The target is an ArsC/Spx/MgsR family protein from Alphaproteobacteria, or possibly one domain of it: MALTLWHNPRCSKSRAAMKLLDDRGAAYSTRLYLKEPPSAEEVMGLANRIGRPVSEIVRTKEKAYGELGLAAADDAALALAIAENPILLERPILDDGVRAVIGRPPENIIALL

The starting binder is a nanobody (VHH), numbered sequentially along the chain rather than by an antibody scheme: EVQLVESGGGLVQPGGSLRLSCTTSTSISDLAAMGWYRQAPGKQRELVASIFINGFANYADSMKGRFTISRDNARNTVFLEMNNLTTEDTAVYYCNAKELRRGGRIDDYWGQGTQVTVSS

Here is the predicted structure of the unmutated complex.
């Protein structure tokens, strides 16, 4: 199974997750989602593989969350909003195409290894 | 402005089936998503199913396997096939359309609703 790390290099937890993968000798690819934004479909798929609603993979403290009124948004609207404003996506996420895990704390990603 | 007209609601016995239709005033291919929501007496409006412009369909967990959302772009219509209905499915069903605006804003449009009543 191919591992993808959904990664923001400016995020310390995302860097810690990458270090954990490197230390374990894991083979993985990196998705720099701020430069290559997910589609709404990809966001829905991540939520499904994590087993949580989209509302639990959105960063509610981002400026865009308040500006777009996302507190009242349903999952479909949240997925569309994340696709248009990828800073809203919670990170890191380790994704093997079948399951996914939010790395908060970063060691949670070990569940997929 | 997007106008939505629902049809297909009514009274049905438990175990029965209904097909809801929603026709839009705007080309369906210009909408980011369409969906069905429902509101039972005393409850909050909840998602039933949605379909994105790329064809991806999303269902609330309790509807999985019983309900199917589909679209006909040529007729600007979205359908909800509802099977194995129970009294817990009694609600007003609302069609929803989502339009993606500049700056990432999502505008929601709602139909007036169609009543579905499951009763023996």
């Amino acid at each position: 199974m191919a591992l993808t790390l959904w990664h923001n290099p400016r995020c310390s937890k995302s860097r810690a997750a990458m270090k954990l993968l490197d230390d374990r000798g894991a083979a993985y690819s990196t998705r720099l989602y701020l430069k290559e934004p997910p589609s709404a479909e990809e966001v829905m798929g991540l939520a499904n593989r994590i087993g949580r609603p989209v509302s639990e993979i959105v960063r509610t403290k981002e400026k865009a969350y308040g500006e777009l009124g996302l507190a009242a948004a349903d999952d479909a609207a949240l997925a569309l909003a994340i696709a248009e404003n990828p800073i809203l996506l919670e990170r890191p996420i380790l994704d093997d195409g079948v399951r996914a895990v939010i790395g908060r704390p970063p060691e949670n990603i070990i569940a997929l290894l | 402005e997007v106008q939505l007209v629902e049809s297909g609601g009514g009274l049905v016995q438990p175990g029965g089936s209904l097909r809801l239709s929603c026709t839009t005033s705007t080309s369906i291919s210009d909408l980011a998503a369409m969906g069905w929501y429902r509101q039972a007496p005393g409850k909050q409006r909840e998602l039933v199913a949605s379909i994105f412009i790329n064809g991806f369909a999303n269902y609330a967990d309790s509807m999985k396997g019983r309900f199917t959302i589909s679209r006909d772009n040529a007729r600007n219509t979205v359908f909800l096939e509802m099977n194995n209905l129970t009294t817990e499915d009694t609600a007003v069903y609302y069609c929803n359309a989502k339009e993606l605006r500049r700056g990432g804003r999502i505008d929601d449009y709602w139909g007036q609703g169609t009543q579905v009543t499951v009763s023996s």

The site is largely helical. Target residues Ala40, Met44, Ala76, Ala77 and Leu80 offer a nonpolar surface, bordered by the acidic Glu41, Asp74 and Glu84. The nanobody meets it mainly through its CDR2 and CDR3 loops, with Ala32 of CDR1 resting on target Leu80 and framework Tyr37 hydrogen-bonding to target Asp74. Every structure and outcome here is computed, so effects on binding are plausible estimates rather than measurements. Each variant is built from and compared with the current lead, initially the starting nanobody. Swaps are always in the binder.

The variant p.Lys98Gln alters a CDR3 lysine that forms a salt bridge with target Asp74 and lies against Ala76, Ala77 and Leu80. Predicted affinity falls sharply, and the model cannot place the binder with confidence. Glutamine is shorter and neutral, so it probably gives up both the charge pairing and part of the nonpolar contact.

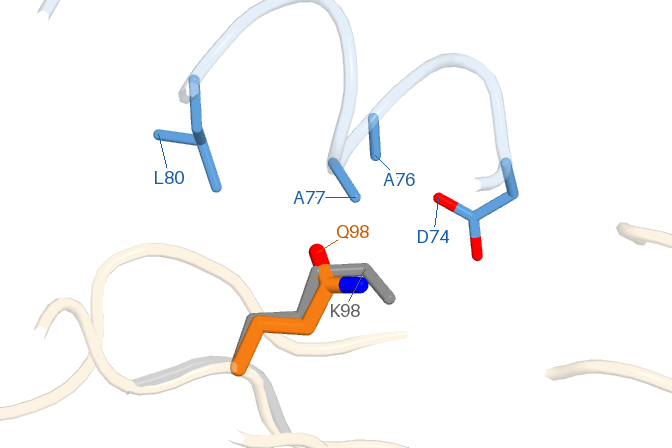
The p.Lys98Gln swap is overlaid on the lead's pose near Asp74, Ala76, Ala77 and Leu80, with the old side chain gray, the new one orange and target residues blue. Here and below, any dashes link polar atoms that lie close in one sampled model; the text counts only contacts that most of the models share.

In CDR2, p.Asn54Gly removes a side chain from a residue that hydrogen-bonds to target Glu41. The modelled interface improves, and this variant becomes the current lead. Gly54 still bonds to Glu41, through its backbone. Glycine's flexibility may let the loop present a backbone amide to the carboxylate more comfortably.

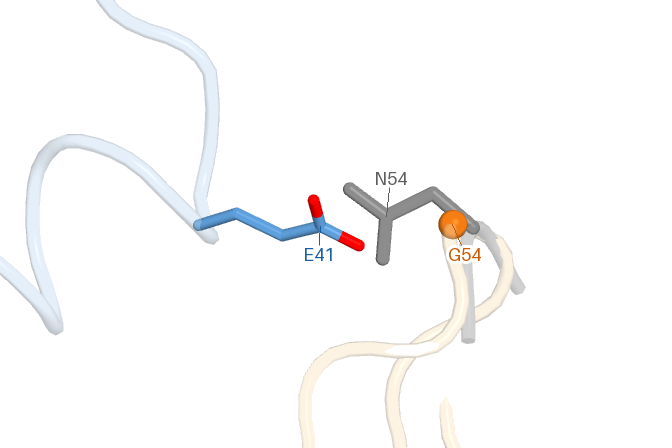
The p.Asn54Gly swap is shown beside target Glu41.

Nearby, p.Phe52Thr replaces a CDR2 ring that touches target Ala40, Glu41, Met44, Ala76 and Leu80. The variant ranks far worse, with no dependable binding arrangement. A small, partly polar threonine presumably cannot span the two helical stretches that phenylalanine bridges.

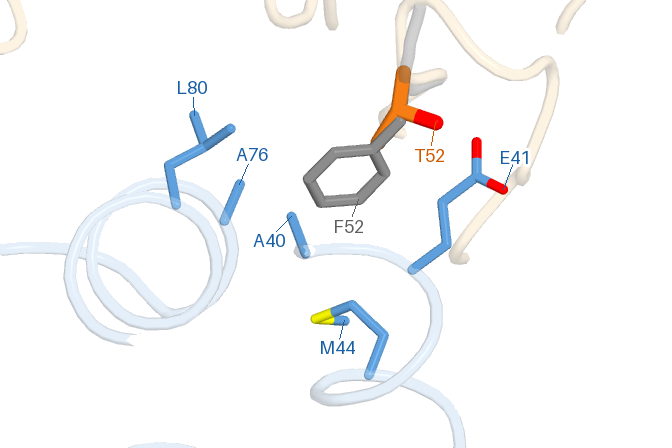
The p.Phe52Thr swap is overlaid on the lead's pose among target Ala40, Glu41, Met44, Ala76 and Leu80.

The swap p.Phe52Tyr adds a hydroxyl to the same ring, on the same mostly nonpolar patch. It is predicted to be very harmful, leaving the binder's position uncertain. Aromatic character alone is apparently insufficient: the hydroxyl may lack room, or be buried without a hydrogen-bond partner.

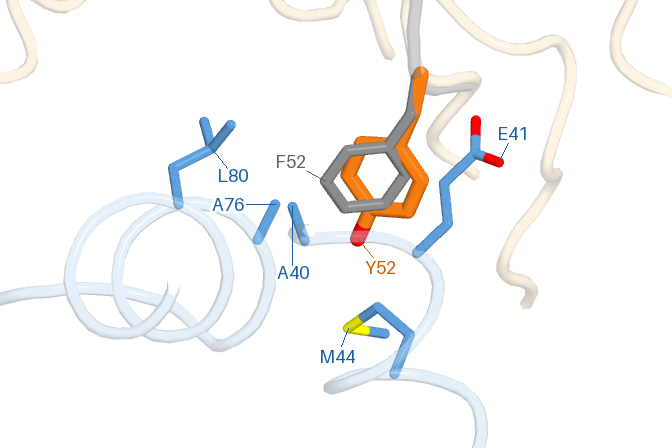
The p.Phe52Tyr swap is overlaid on the lead's pose with target Ala40, Glu41, Met44, Ala76 and Leu80.

In CDR3, p.Gly104Asp changes a glycine that only grazes target Leu68, Glu84 and Asn85. By the model, this variant is much less likely to bind, and no reliable complex emerges. The new carboxylate may be repelled by Glu84, and any side chain could restrict the loop's shape.

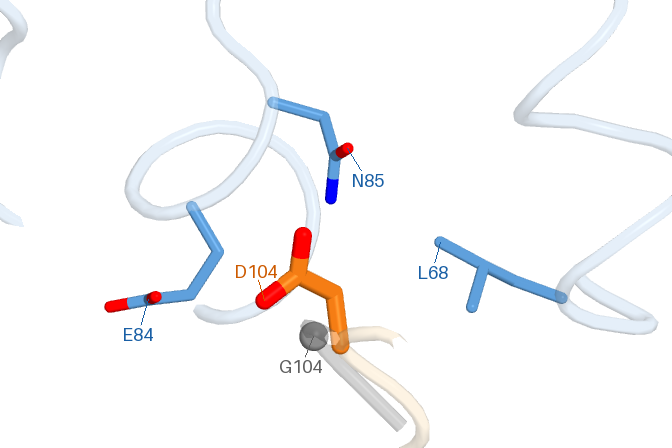
The p.Gly104Asp swap is overlaid on the lead's pose near target Leu68, Glu84 and Asn85.

With p.Phe56Arg, a positive side chain replaces the CDR2 ring lying against target Glu41 and Met44. The modelled interface deteriorates severely, to the point that the docking is uncertain. Although arginine could in principle pair with Glu41, a nonpolar cover for Met44 seems to matter more.

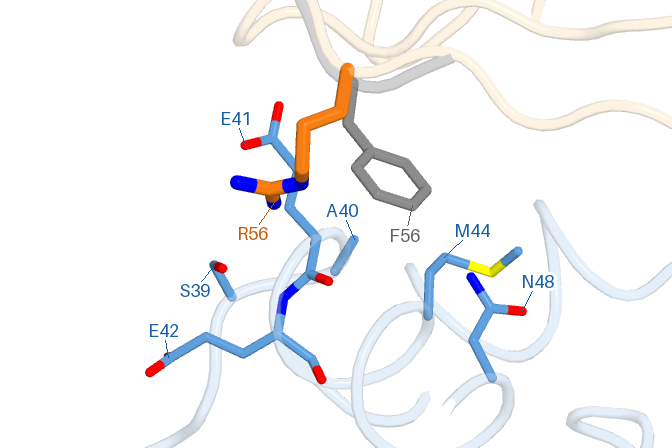
The p.Phe56Arg swap is overlaid on the lead's pose near target Ala40, Glu41, Glu42, Met44 and Asn48.

The variant p.Gly104Ile puts a branched hydrocarbon where the binder's glycine brushes target Leu68, Glu84 and Asn85. It ranks worse. Ile104 makes only faint contact with Leu68, while binder Ile106 gains contact with target Ala77. The added bulk finds little to pack against and may constrain the loop.

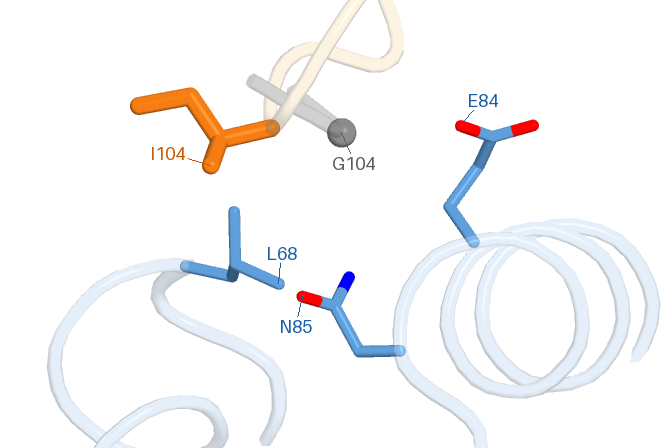
The p.Gly104Ile swap is shown with target Leu68, Glu84 and Asn85.

Next, p.Lys98Trp substitutes a large aromatic group for the lysine that pairs with target Asp74 and crosses Ala76, Ala77 and Leu80. Predicted affinity drops steeply, and the model settles on no trustworthy placement. Tryptophan and glutamine differ greatly, but neither is positive or shaped like lysine, suggesting that this position needs a slender chain ending in a charge.

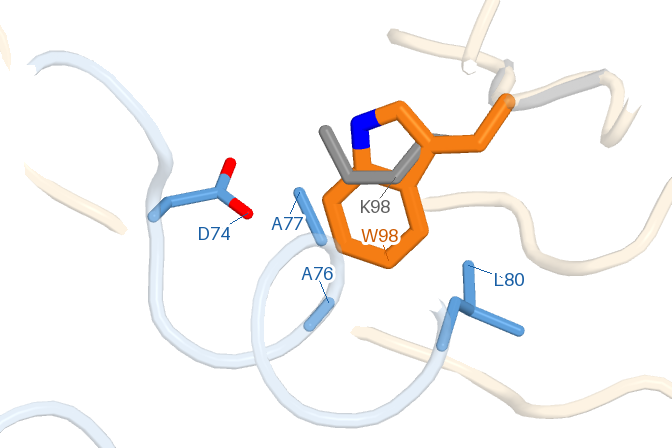
The p.Lys98Trp swap is overlaid on the lead's pose beside target Asp74, Ala76, Ala77 and Leu80.

The swap p.Gly55Ala adds a methyl group to a CDR2 glycine in slight contact with target Glu41. This is predicted to be harmful. The binder shifts on the target, and Ala55 has no consistent contact with it. The turn may rely on backbone angles that glycine adopts more easily than alanine.

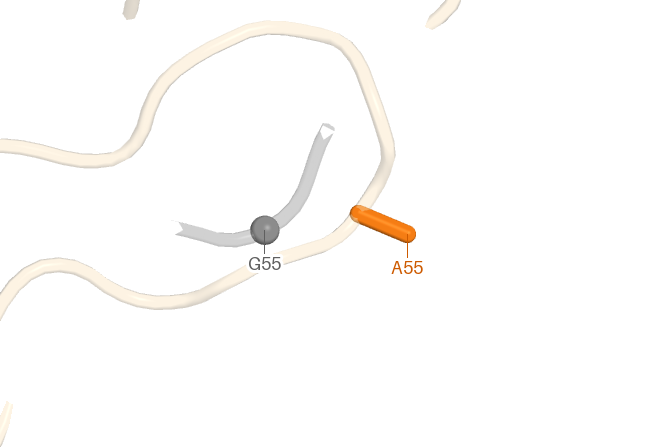
The p.Gly55Ala swap is shown with the lead overlaid on the variant's pose and no target residue near enough to draw.

In p.Phe52Met, a flexible nonpolar chain replaces the ring that contacts target Ala40, Glu41, Met44, Ala76 and Leu80. The variant ranks far below the current lead and yields no convincing complex. Hydrophobicity alone does not seem enough either; the patch probably favors the flat, rigid outline of phenylalanine.

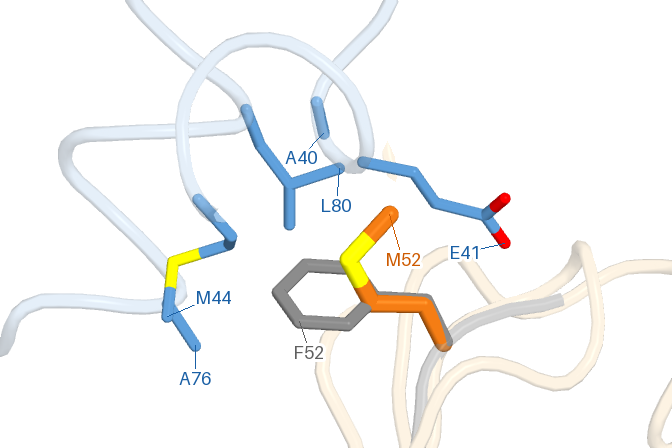
The p.Phe52Met swap is overlaid on the lead's pose among target Ala40, Glu41, Met44, Ala76 and Leu80.

The variant p.Gly104Val introduces a smaller branched side chain at the glycine skirting target Leu68, Glu84 and Asn85. The modelled interface deteriorates. Like isoleucine, valine merely grazes Leu68, consistent with a loop that gives up flexibility and gains little in return.

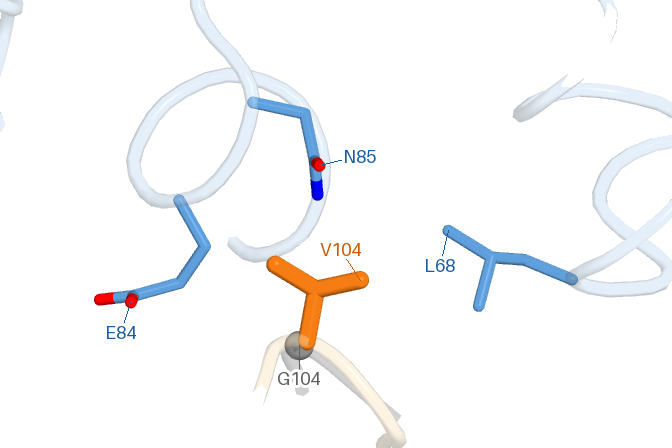
The p.Gly104Val swap is shown near target Leu68, Glu84 and Asn85.

With p.Gly104Glu, that light contact with target Leu68, Glu84 and Asn85 passes to a longer acidic residue. Predicted affinity falls a long way, and the binder's placement becomes unreliable. Both acids fare worse than the two hydrocarbons, which suggests that repulsion from Glu84 adds to the cost of losing glycine.

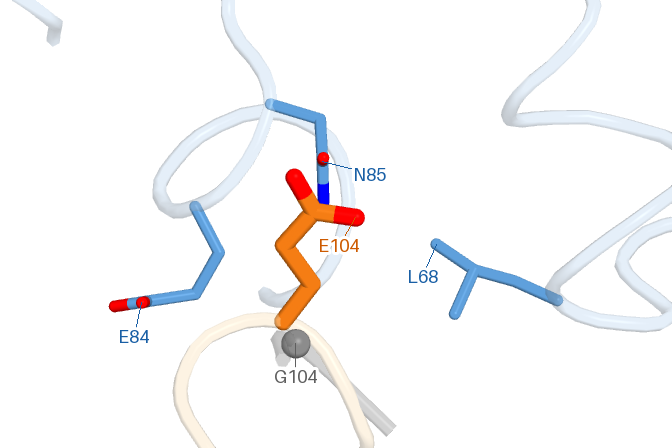
The p.Gly104Glu swap is overlaid on the lead's pose beside target Leu68, Glu84 and Asn85.

Back in CDR2, p.Ile53Asp replaces an isoleucine that has only marginal contact with target Glu41. The swap is predicted to be helpful and joins p.Asn54Gly in the current lead. Asp53 makes no lasting contact with the target, so contacts do not explain the gain. Aspartate often suits turns, and it might stabilize this loop or simply tolerate solvent better.

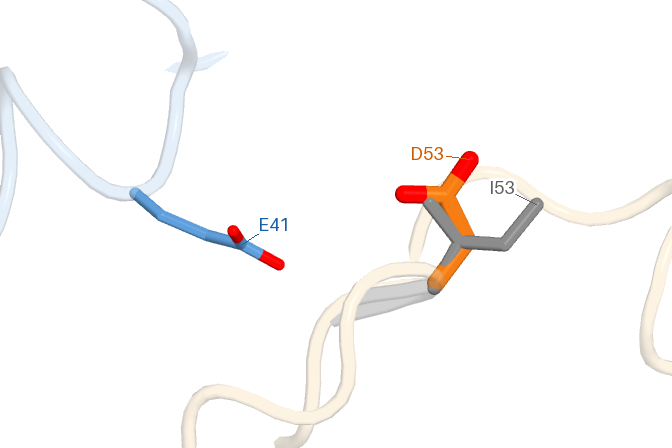
The p.Ile53Asp swap is shown with target Glu41.

The swap p.Phe52Arg brings a charge to the ring position, which in this lead touches target Ala79 as well as Ala40, Glu41, Met44, Ala76 and Leu80. The model finds the variant far less likely to bind and gives it no firm position. Arginine probably lacks the required shape, as the other replacements do, and burying its charge would be costly.

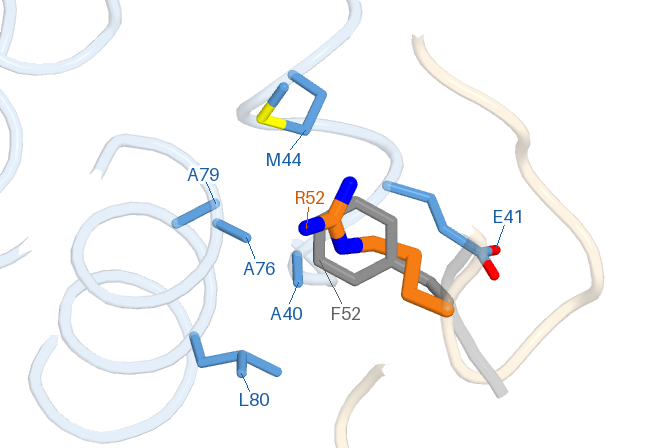
The p.Phe52Arg swap is overlaid on the lead's pose among target Ala40, Glu41, Met44, Ala76, Ala79 and Leu80.

In CDR3, p.Ile106Val trims one carbon from a side chain resting against target Ala77 and Leu80. The variant ranks better and becomes the current lead, retaining the two CDR2 swaps. Val106 touches the same residues. The smaller group may sit more easily against the helix, although the unchanged contacts leave the cause open.

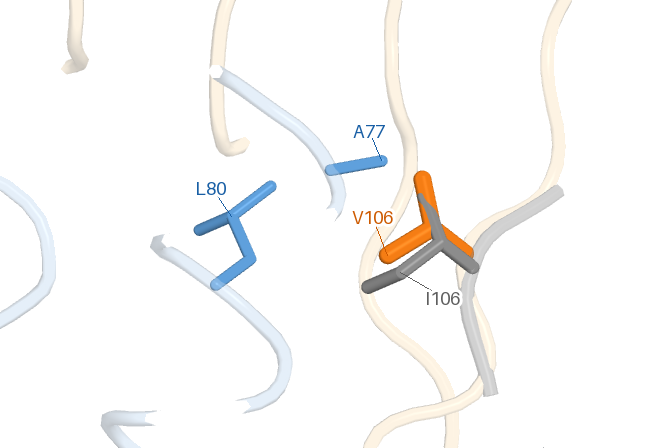
The p.Ile106Val swap is shown against target Ala77 and Leu80.

The variant p.Gly104Arg places a positive charge at the glycine now lightly touching target Leu68, Ala81, Glu84 and Asn85. Predicted affinity falls. Arg104 only brushes Leu68 and forms no salt bridge with Glu84, while binder Gly103 loses its backbone hydrogen bond to target Asn85. As with the other side chains here, a disturbed loop shape is a plausible cause.

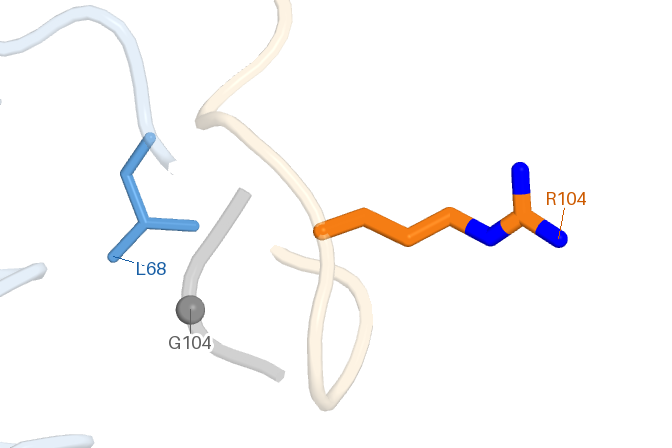
The p.Gly104Arg swap is shown near target Leu68, with the lead overlaid on the variant's pose.

The swap p.Glu99Leu changes a CDR3 glutamate that has no regular contact with the target. It is predicted to be harmless but no real help, and the current lead keeps its glutamate. Leu99 also stays clear of the target, which probably explains why so different a side chain matters so little.

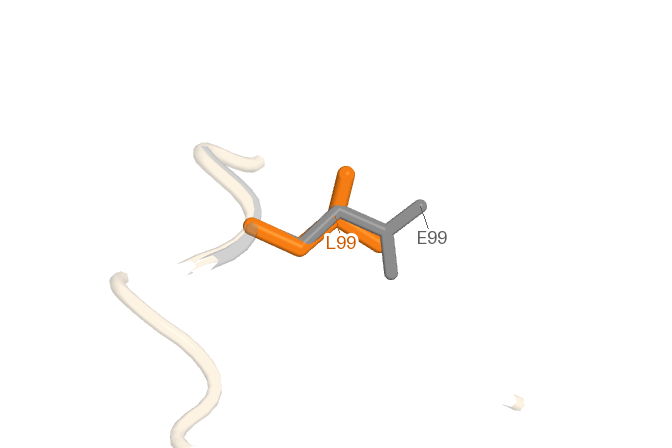
The p.Glu99Leu swap is shown with no target residue close enough to draw.

In p.Phe56Pro, a compact ring replaces the CDR2 aromatic group lying on target Glu41 and Met44. The variant ranks worse. Pro56 keeps the contact with Glu41 but loses Met44. Together with the arginine result, this suggests that the position needs a nonpolar group large enough to reach the methionine, though proline may also strain the backbone.

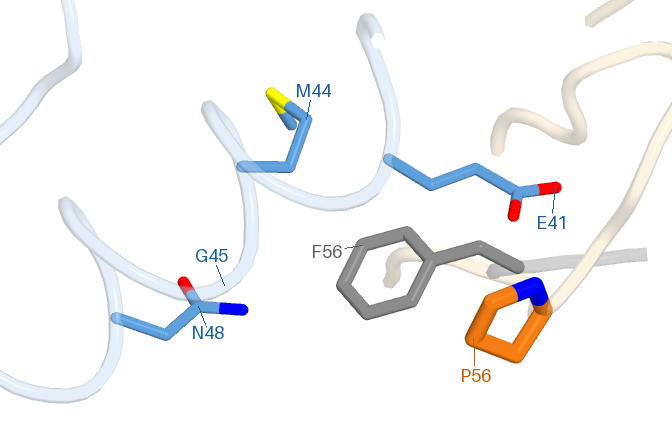
The p.Phe56Pro swap is shown with target Glu41, Met44, Gly45 and Asn48.

The best design overall carries p.Ile53Asp, p.Asn54Gly and p.Ile106Val. It ranks far better than the starting nanobody, and its interface is predicted with confidence. Its sequence is: EVQLVESGGGLVQPGGSLRLSCTTSTSISDLAAMGWYRQAPGKQRELVASIFDGGFANYADSMKGRFTISRDNARNTVFLEMNNLTTEDTAVYYCNAKELRRGGRVDDYWGQGTQVTVSS

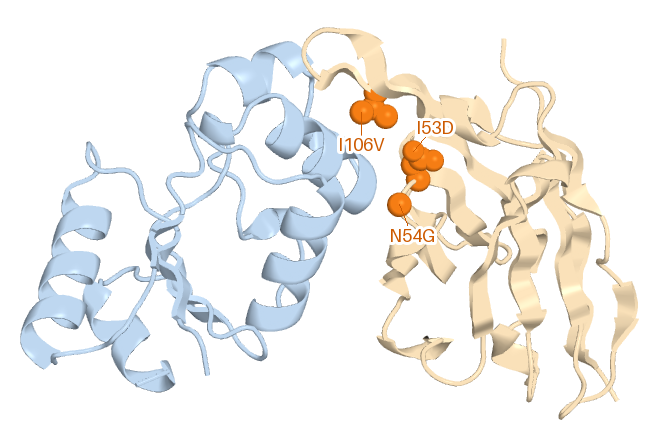
The whole final complex is shown with the target pale blue, the binder pale orange and the side chains that differ from the start as orange spheres.

For this target, the predictions favor a binder built around three side chains: Phe52 bridging the nonpolar patch from target Ala40 and Met44 to Ala76 and Leu80, Phe56 covering Met44, and Lys98 pairing with Asp74 while lying along the neighboring helix. Valine is preferred to isoleucine at binder position 106, against target Ala77 and Leu80. Backbone contacts complete the picture, with binder Gly54 and Gly55 hydrogen-bonding to target Glu41 and binder Gly103 to target Asn85. Aspartate is favored over isoleucine at position 53 without touching the target, and position 99 accepts either glutamate or leucine. Binder Asp108 remains close to the like-charged target Asp74, but no variant tests it.

The predictions argue against replacing Phe52, even with tyrosine or methionine, against a charged or compact residue at 56, and against removing the charge at 98. They also favor keeping glycine at 55 and 104, and especially avoiding an acid at 104, near target Glu84.